User: A phenylalanine sits in a loop of the target, a DM2 domain-containing protein from a viral metagenome, where the second and third helices of a minibinder meet it.

The target is: MSTPDFDTTIQASEPQEVDQLNDPTQIVYPPHIQKFQDKMDFMKQRLLANKKDADDTLNDFKQLERAFEKAIKKMVKKSSKPKKPRKPSGFALPVPVSTELCEFMGLEPGTHIPRTDVTKRLMTYIAENKLQNPEKKSIIIPNEPLLRILGDEVKDVLLTHFTIQKYINKHFLKRQSVDDAPANTVV

The starting binder is: DDEDLVEVMRKLIKFMKRLLKRNSEDDFEVFEVAFSLLLDIIEYVAEEKDDDEKAEEMFEIMIEELTQ

In silico complex, binder last:
């Protein structure tokens, strides 16, 4: 069976048949019919790319799933005893937040809240108020209330679900006597 | 164990980046759950493993990976 190799001879314009070397018919189409073929090919290529992208996404999830199953097994096996209560300190402990952030979140002024909870509430706020660029969901377009707590500097930066954390950080106040009272300030 | 959780975090971030590149409204709910899980893992390291330094390291890695 004669199946000539795909020839890379590419012509600038007018030439027909750029890919027909893989096709045993090798038909040269008139321009108006070639337009149909070009549109069919475009649609096919777009649909094939969408399918590949979905497959790649699932493959990434399967890799995540395997890593998580391994980690979970170790967490369950090593979680034999509850840890003693921690002293208030560090990243996950509630911290005082600014009055502005409290008002934004609908909390009483002087509220202490963990940084991770602030982040989670912020993500929910962005979703519920549809503050994402509809053409590129990784980009956040702040509304007036959100802009007030982020500051004017965010007008000059690419704001995403992750970079927004840098601009929230100023609203976490330094822990003083309130959080340290049980642990004795001598530390 | 801590290296296992960092590996989970990196794969989760890769998956989240892929979801955002797809720019599909159907995938956004999955992205929200994935982000919540990422924060839960960091919180677990800080609270249950009592390792604030690791939790801060993981949070910084998250920021660096997601800003690229």
């Amino acid at each position: 069976m004669s199946t000539p190799d795909f020839d890379t001879t590419i012509q600038a314009s007018e030439p027909q048949e750029v890919d027909q070397l893989n096709d045993p018919t090798q038909i040269v189409y008139p321009p108006h019919i070639q337009k149909f073929q070009d549109k069919m090919d475009f649609m096919k290529q777009r649909l094939l790319a969408n399918k590949k992208d979905a497959d790649d996404t699932l493959n990434d999830f399967k890799q995540l799933e395997r890593a998580f199953e391994k980690a979970i097994k170790k967490m369950v096996k090593k979680s034999s005893k509850p840890k003693k209560p921690r002293k208030p300190s560090g990243f996950a402990l509630p911290v005082p937040v600014s009055t502005e952030l409290c008002e934004f979140m609908g909390l009483e002024p002087g509220t202490h809240i963990p940084r991770t909870d602030v982040t989670k509430r912020l993500m929910t706020y962005i979703a519920e108020n549809k503050l994402q660029n509809p053409e590129k969901k990784s980009i956040i377009i702040p509304n007036e209330p959100l802009l007030r707590i982020l500051g004017d500097e965010v007008k000059d930066v690419l704001l995403t679900h992750f970079t927004i954390q840098k601009y929230i950080n100023k609203h976490f106040l330094k822990r003083q006597s309130v959080d340290d009272a049980p642990a004795n300030t001598v530390v | 164990d801590d290296e296992d959780l960092v590996e989970v975090m990196r794969k989760l971030i890769k998956f989240m980046k892929r979801l955002l590149k797809r720019n599909s409204e159907d995938d956004f709910e999955v992205f929200e759950v994935a982000f919540s899980l990422l924060l839960d893992i960091i919180e677990y390291v800080a609270e249950e493993k009592d390792d604030d330094e690791k939790a801060e390291e993981m949070f910084e890695i998250m920021i660096e990976e997601l800003t690229q």

How do they fit together?

Reply: That residue is target F91. Binder helix 1 runs along the target from A54 to K74, helix 2 crosses target T119, K120 and M123, and helix 3 reaches from F91 to target F162. All structures and outcomes here are computed predictions, untested by experiment.

User: What do the binder substitutions D1→S, K11→E and F35→S do?

Reply: Together they are predicted to be neutral, so the starting design remains the current lead. Position 1 stays at the fringe, near target K78. Binder E11 keeps target Q63 and L64 but leaves A67, while binder K14 trades its salt bridge with target D60 for a hydrogen bond to Q63. The small S35 loses target T119 and H161, keeping M123.

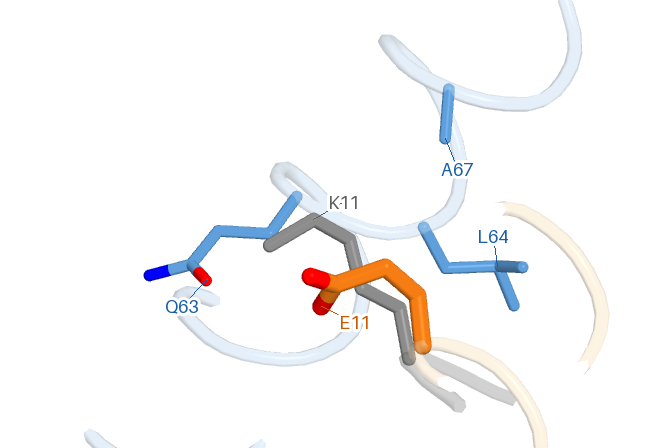
Binder K11→E beside target Q63, L64 and A67, with the old side chain gray, the new one orange and target residues blue. The close-ups each come from a single predicted structure, whose polar contacts are dashed; a bond that most other predictions lack is treated as absent in the text.

User: And L12→R with F59→Q?

Reply: This variant ranks far worse. Binder L12 rests against target L64 and binder F59 against target F91, but the variant has no reliable placement. Polar groups probably suit these hydrophobic contacts poorly, though either substitution could be responsible.

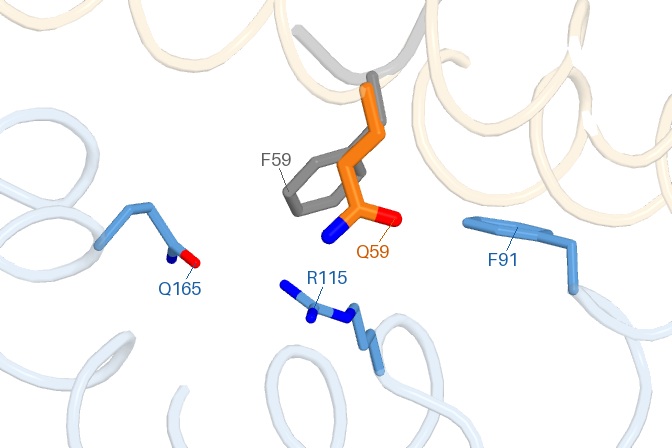
Binder F59→Q with target F91, R115 and Q165.

User: What about L20→I, F28→Y and D51→S?

Reply: The ranking is about the same, and none is kept. Binder I20 retains target S138 and adds F162. The tyrosine at 28 stays against target Q132 and K137 and gains hydrogen bonds to Q132 and H161. Neither residue at 51 has a lasting partner. Extra contacts need not improve a design.

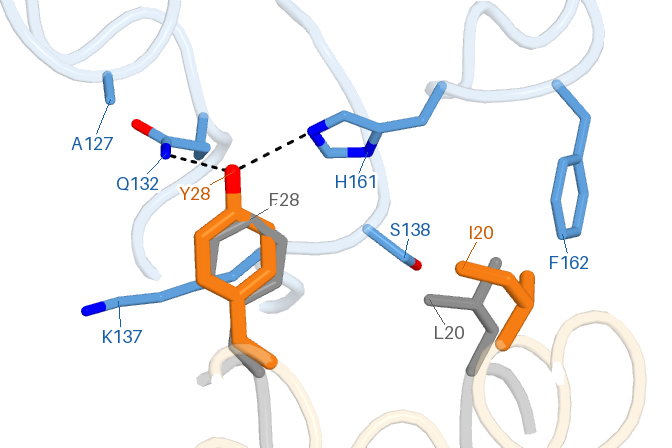
Binder F28→Y and L20→I among target Q132, K137, S138, H161 and F162.

User: How do R22→S, F35→I and D50→G fare?

Reply: They are predicted to be neutral and are left behind. Shortening binder R22 gives up target A54 and T57. Binder I35 exchanges target T119 for F162 while keeping M123 and H161, and position 50 still only grazes target R86. With serine also tolerated at 35, that ring seems dispensable.

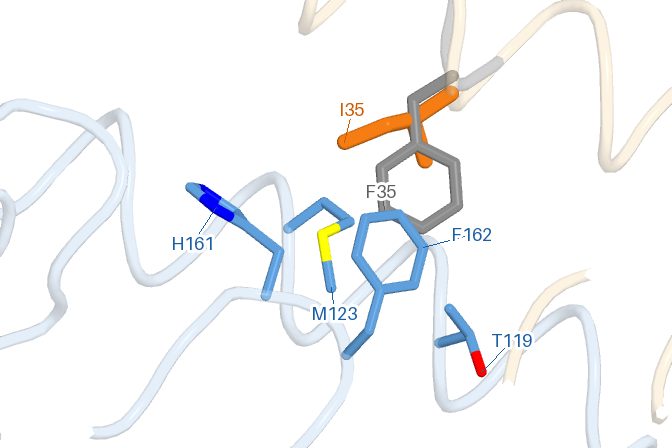
Binder F35→I near target T119, M123, H161 and F162.

User: What happens with V33→T and D52→G?

Reply: The pair ranks better and becomes the current lead. Binder V33 has no consistent partner, whereas T33 lies against target K39, F42 and M43, and nearby binder E29 also reaches F42. Glycine at 52 loosens the contact with target G90. Threonine, with both a hydroxyl and a methyl, may suit that partly charged, partly hydrophobic patch, but neither substitution is tested alone.

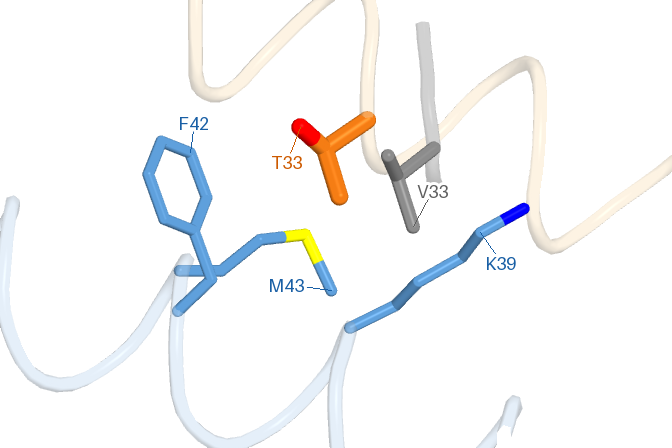
Binder V33→T beside target K39, F42 and M43.

User: On that lead, what about K11→F, M16→L and L37→R?

Reply: They are predicted to be deleterious. Binder F11 keeps target Q63, L64 and A67, but position 16 loses target F162, and position 37 loses target F36, K39 and M40. Arginine plausibly fits badly among hydrophobic residues and a lysine, although the loss at 16 may matter too.

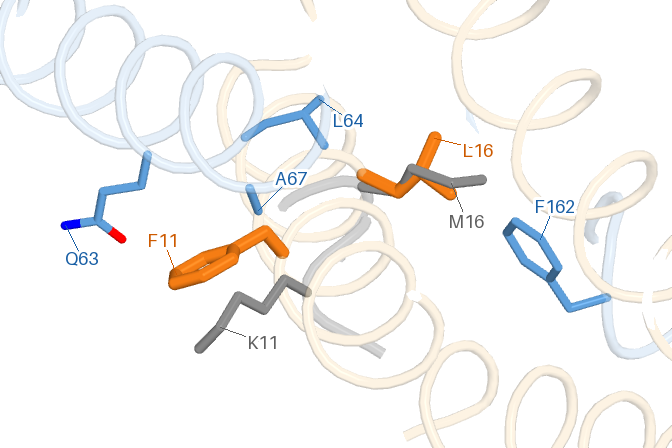
Binder K11→F and M16→L with target Q63, L64, A67 and F162.

User: And R22→S with V30→F?

Reply: That ranks worse. Binder R22 forms a salt bridge with target D55 in the current lead, and binder V30 sits against target M43 and R46. Neither replacement holds a contact, and binder E29 loses target F42 and R46. Since R22→S also appears in a neutral variant, the bulk at 30 is the likelier cause.

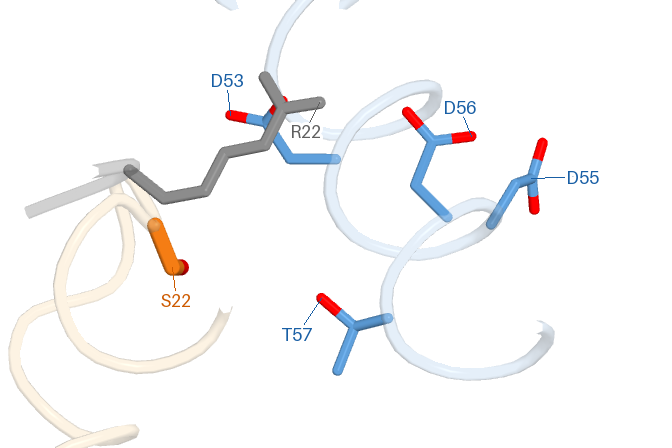
Binder R22→S near target D53, D55, D56 and T57.

User: What do R18→N and L66→F do?

Reply: The predicted effect is neutral, so the lead stands. Binder R18 has salt bridges to target D56 and D60, which asparagine replaces with a hydrogen bond to D60. Binder F66 keeps target F162 and adds Q165. A loss and a gain may cancel, or both may be minor.

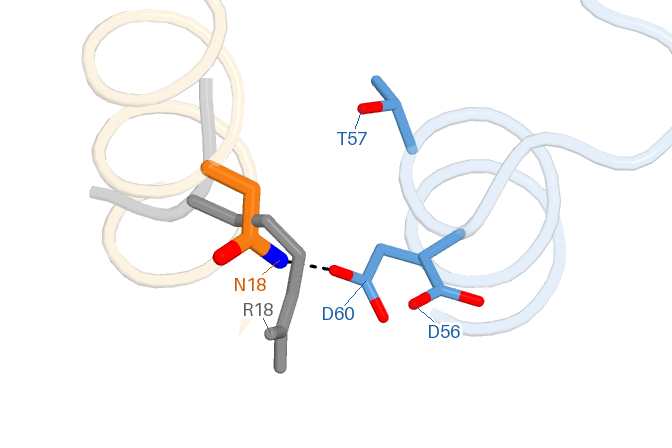
Binder R18→N facing target D56, T57 and D60.

User: How about F28→H and A34→F?

Reply: They are predicted to be strongly deleterious. Binder F28 lies against target Q132, K137 and H161, and binder A34 just brushes target M43. No dependable complex emerges for the variant. A ring may not fit in the alanine's space, though the more polar histidine could contribute.

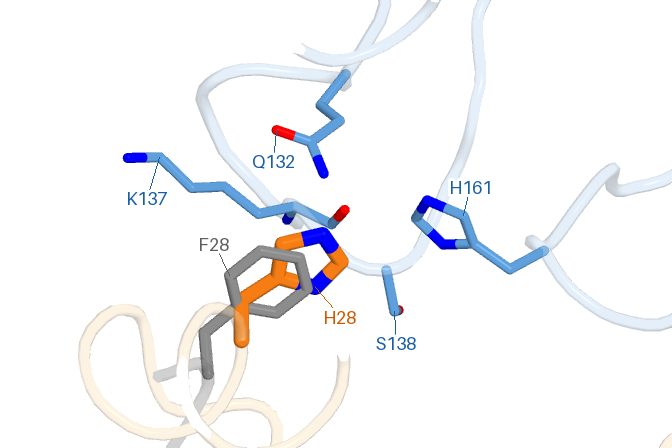
Binder F28→H with target Q132, K137, S138 and H161.

User: What comes of F31→Y and S36→E?

Reply: This pair is predicted to be beneficial, and both substitutions join the current lead. Binder F31 contacts target H161 and F162, while Y31 only skims H161. At 36, a hydrogen bond to target K39 gives way to packing against it. Glutamate may complement that lysine's charge, but the contacts do not clearly explain the gain.

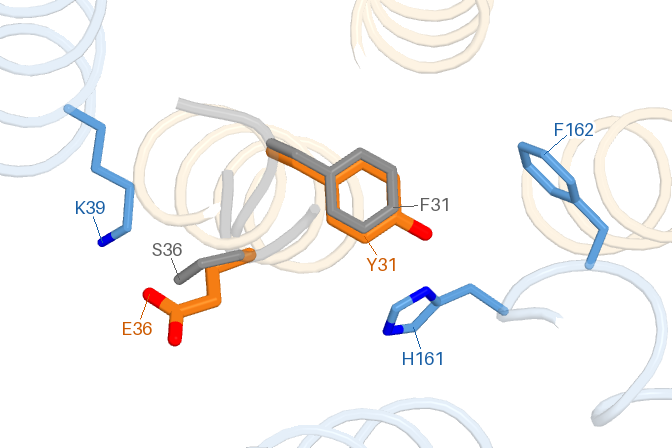
Binder F31→Y and S36→E near target K39, H161 and F162.

User: And L39→E with E56→W?

Reply: The variant ranks far worse. Binder L39 nestles against target T116, T119 and K120, and binder E56 against target F91, but the new side chains cannot be placed with confidence. Burying a charge at 39 or crowding the target loop with tryptophan could each account for it.

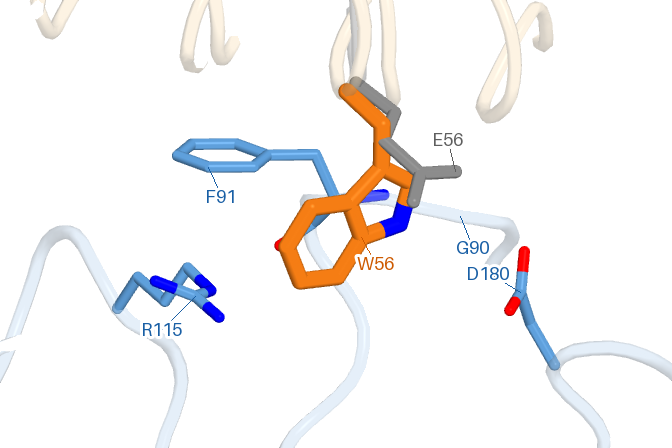
Binder E56→W beside target G90, F91 and R115.

User: What about V8→D and Y31→I?

Reply: These also rank far worse. Binder D8 keeps target A67 but loses F68, and position 31 moves from target H161 to F162. The binder shifts, breaking the salt bridge from its D4 to target K70. I suspect the carboxylate on a hydrophobic patch, but cannot separate it from the loss of tyrosine.

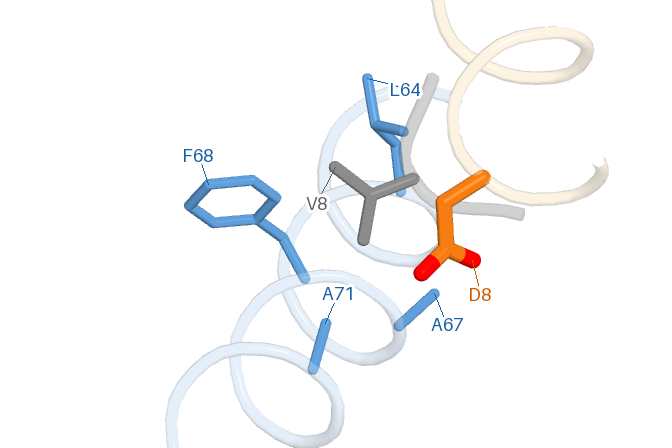
Binder V8→D among target L64, A67, F68 and A71.

User: How do E32→L, E47→Y and E65→I compare?

Reply: They are predicted to be highly deleterious. Binder L32 swaps a faint contact with target Q132 for packing against H161. Binder Y47 remains marginal at target A92 and brushes P114, and position 65 has no stable partner either way. Binder F15 loses target L64, but these modest changes leave so large a drop unexplained.

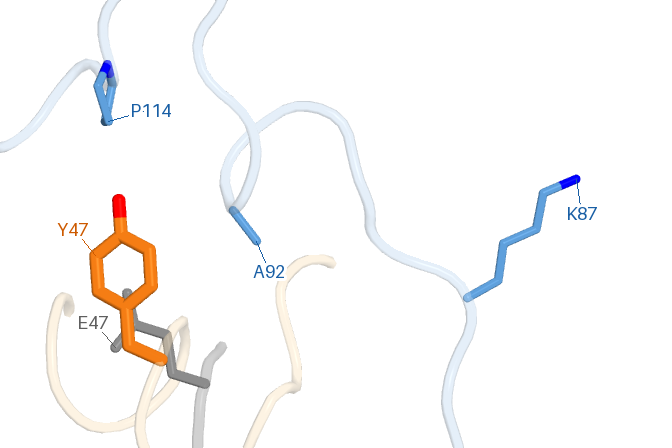
Binder E47→Y near target K87, A92 and P114.

User: And E29→Q with A34→Y?

Reply: That ranks far worse than the current lead. Glutamine removes the charge that pairs binder E29 with target R46, next to F42, and tyrosine replaces the small alanine near target M43. The modelled arrangement becomes unreliable, as it does with phenylalanine at 34, which strengthens the inference that this position lacks room for a ring.

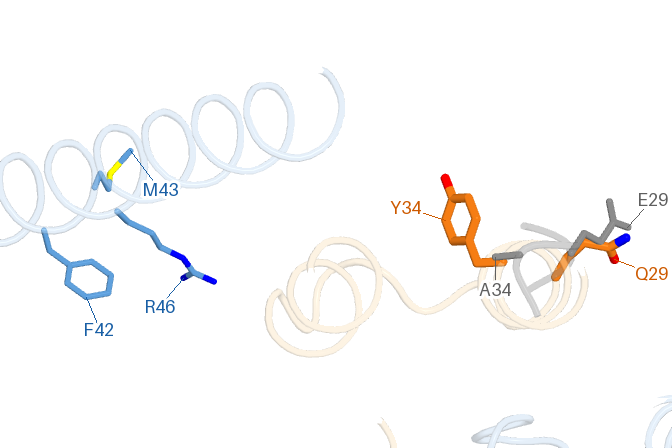
Binder E29→Q and A34→Y with target F42, M43 and R46.

User: What do E43→M and A46→L do?

Reply: The prediction is strongly deleterious. Binder E43 hydrogen-bonds to target T116 and forms a salt bridge with K120, while binder A46 fits against target A92. The variant yields no trustworthy structure. Methionine cannot reproduce those polar interactions and leucine may crowd the loop, so either could be the cause.

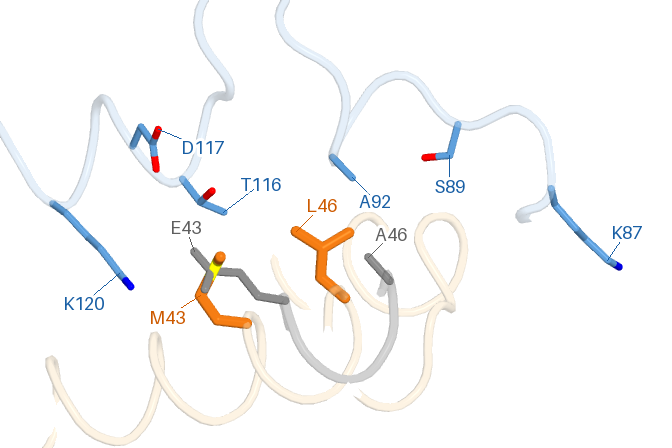
Binder E43→M and A46→L near target A92, T116, D117 and K120.

User: What about F15→L, E29→K and E56→G?

Reply: This variant ranks better and takes over as the current lead. Binder L15 only grazes target T57, D60, F61 and L64, where phenylalanine packs closely, and binder G56 scarcely reaches target F91. Binder K29 puts a like charge near target R46 in place of a salt bridge. However, binder D26 now pairs with R46, and binder K11 hydrogen-bonds to target Q63. That rearrangement may compensate, since the substituted residues' own contacts do not explain the gain.

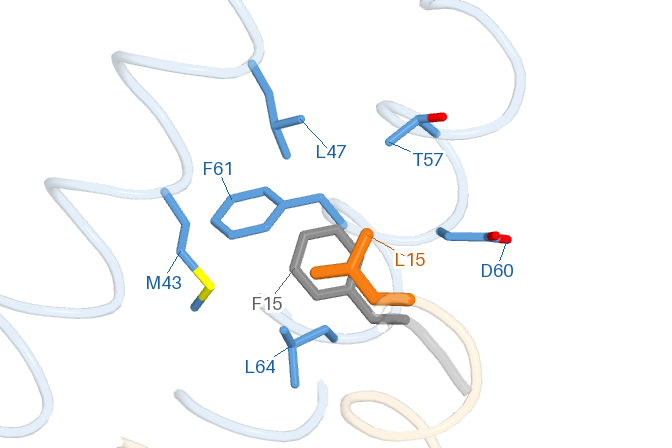
Binder F15→L among target M43, L47, T57, D60, F61 and L64.

User: From there, how do K11→E and L37→F fare?

Reply: They rank far worse. Position 11 loses its hydrogen bond to target Q63, and binder K14 leaves target D60 for Q63. Binder F37 abandons target F36, K39 and M40 for F68. Arginine at 37 loses that same patch, suggesting that leucine's shape suits it, though both substitutions may contribute here.

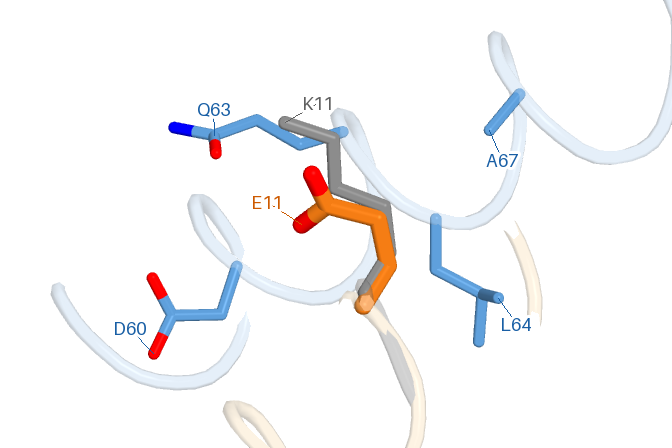
Binder K11→E with target D60, Q63, L64 and A67.

User: And K11→E with E65→I?

Reply: This pair is predicted to be strongly deleterious as well. Binder position 11 again loses its hydrogen bond to target Q63, and binder K14 its salt bridge to target D60, while position 65 still has no regular contact. Glutamate near D60 may be unfavorable in this lead, yet K11→E is part of a neutral variant of the starting design. Both variants carrying E65→I fall sharply, so an indirect effect through the binder's own helix is also possible.

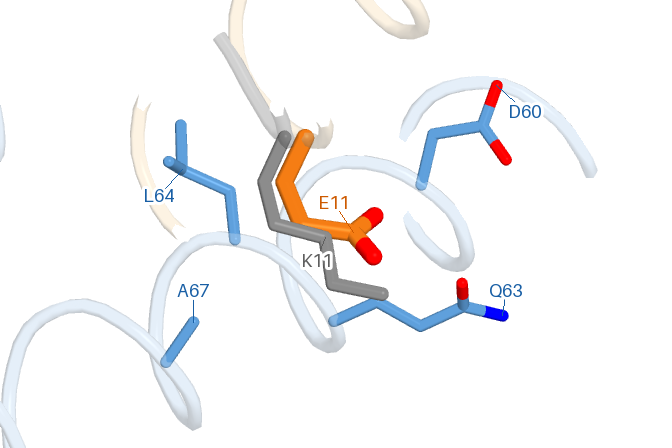
Binder K11→E facing target D60, Q63, L64 and A67.

User: Which design is best overall?

Reply: The one carrying F15→L, E29→K, F31→Y, V33→T, S36→E, D52→G and E56→G. It ranks far better than the start, and its interface is predicted with confidence.

Its sequence is: DDEDLVEVMRKLIKLMKRLLKRNSEDDFKVYETAFELLLDIIEYVAEEKDDGEKAGEMFEIMIEELTQ

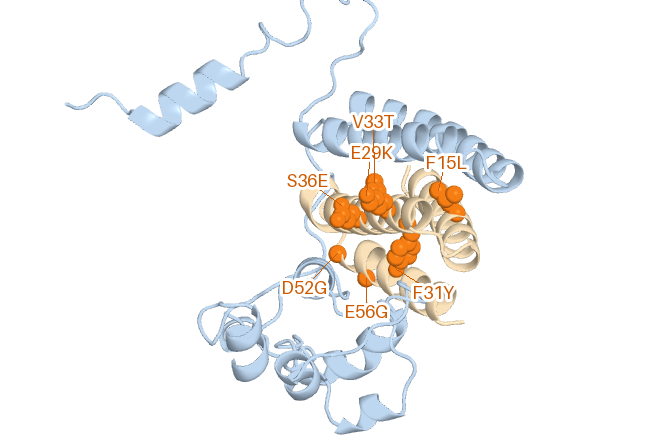
The whole final complex, with the target pale blue, the binder pale orange and side chains that differ from the start as orange spheres.

User: So what does this target want from a binder?

Reply: The predictions favor closely fitted hydrophobic side chains: binder V8 and L12 along target L64, A67 and F68, binder V30 on target M43, binder L37 on target F36 and M40, binder L39 by target T119, and binder F59 against target F91.

Around these, they favor complementary polar groups. Binder D4 pairs with target K70 and K74, binder K14 and R18 with target D60, binder D26 with target R46, and binder D40 and E43 with target K120. The best design also places its T33 and E36 by target K39, and its K11 and Y31 hydrogen-bond to target Q63 and H161, respectively. Binder positions 18, 35 and 66 appear tolerant, and 15 and 56 can be smaller.

The predictions disfavor variants with charges at binder positions 8, 12, 37 or 39, rings at 30, 34 or 37, glutamine at 59, hydrophobic replacements for E43 or E65, or, in the best design, glutamate at 11. Each preference is an inference, because every variant combines substitutions.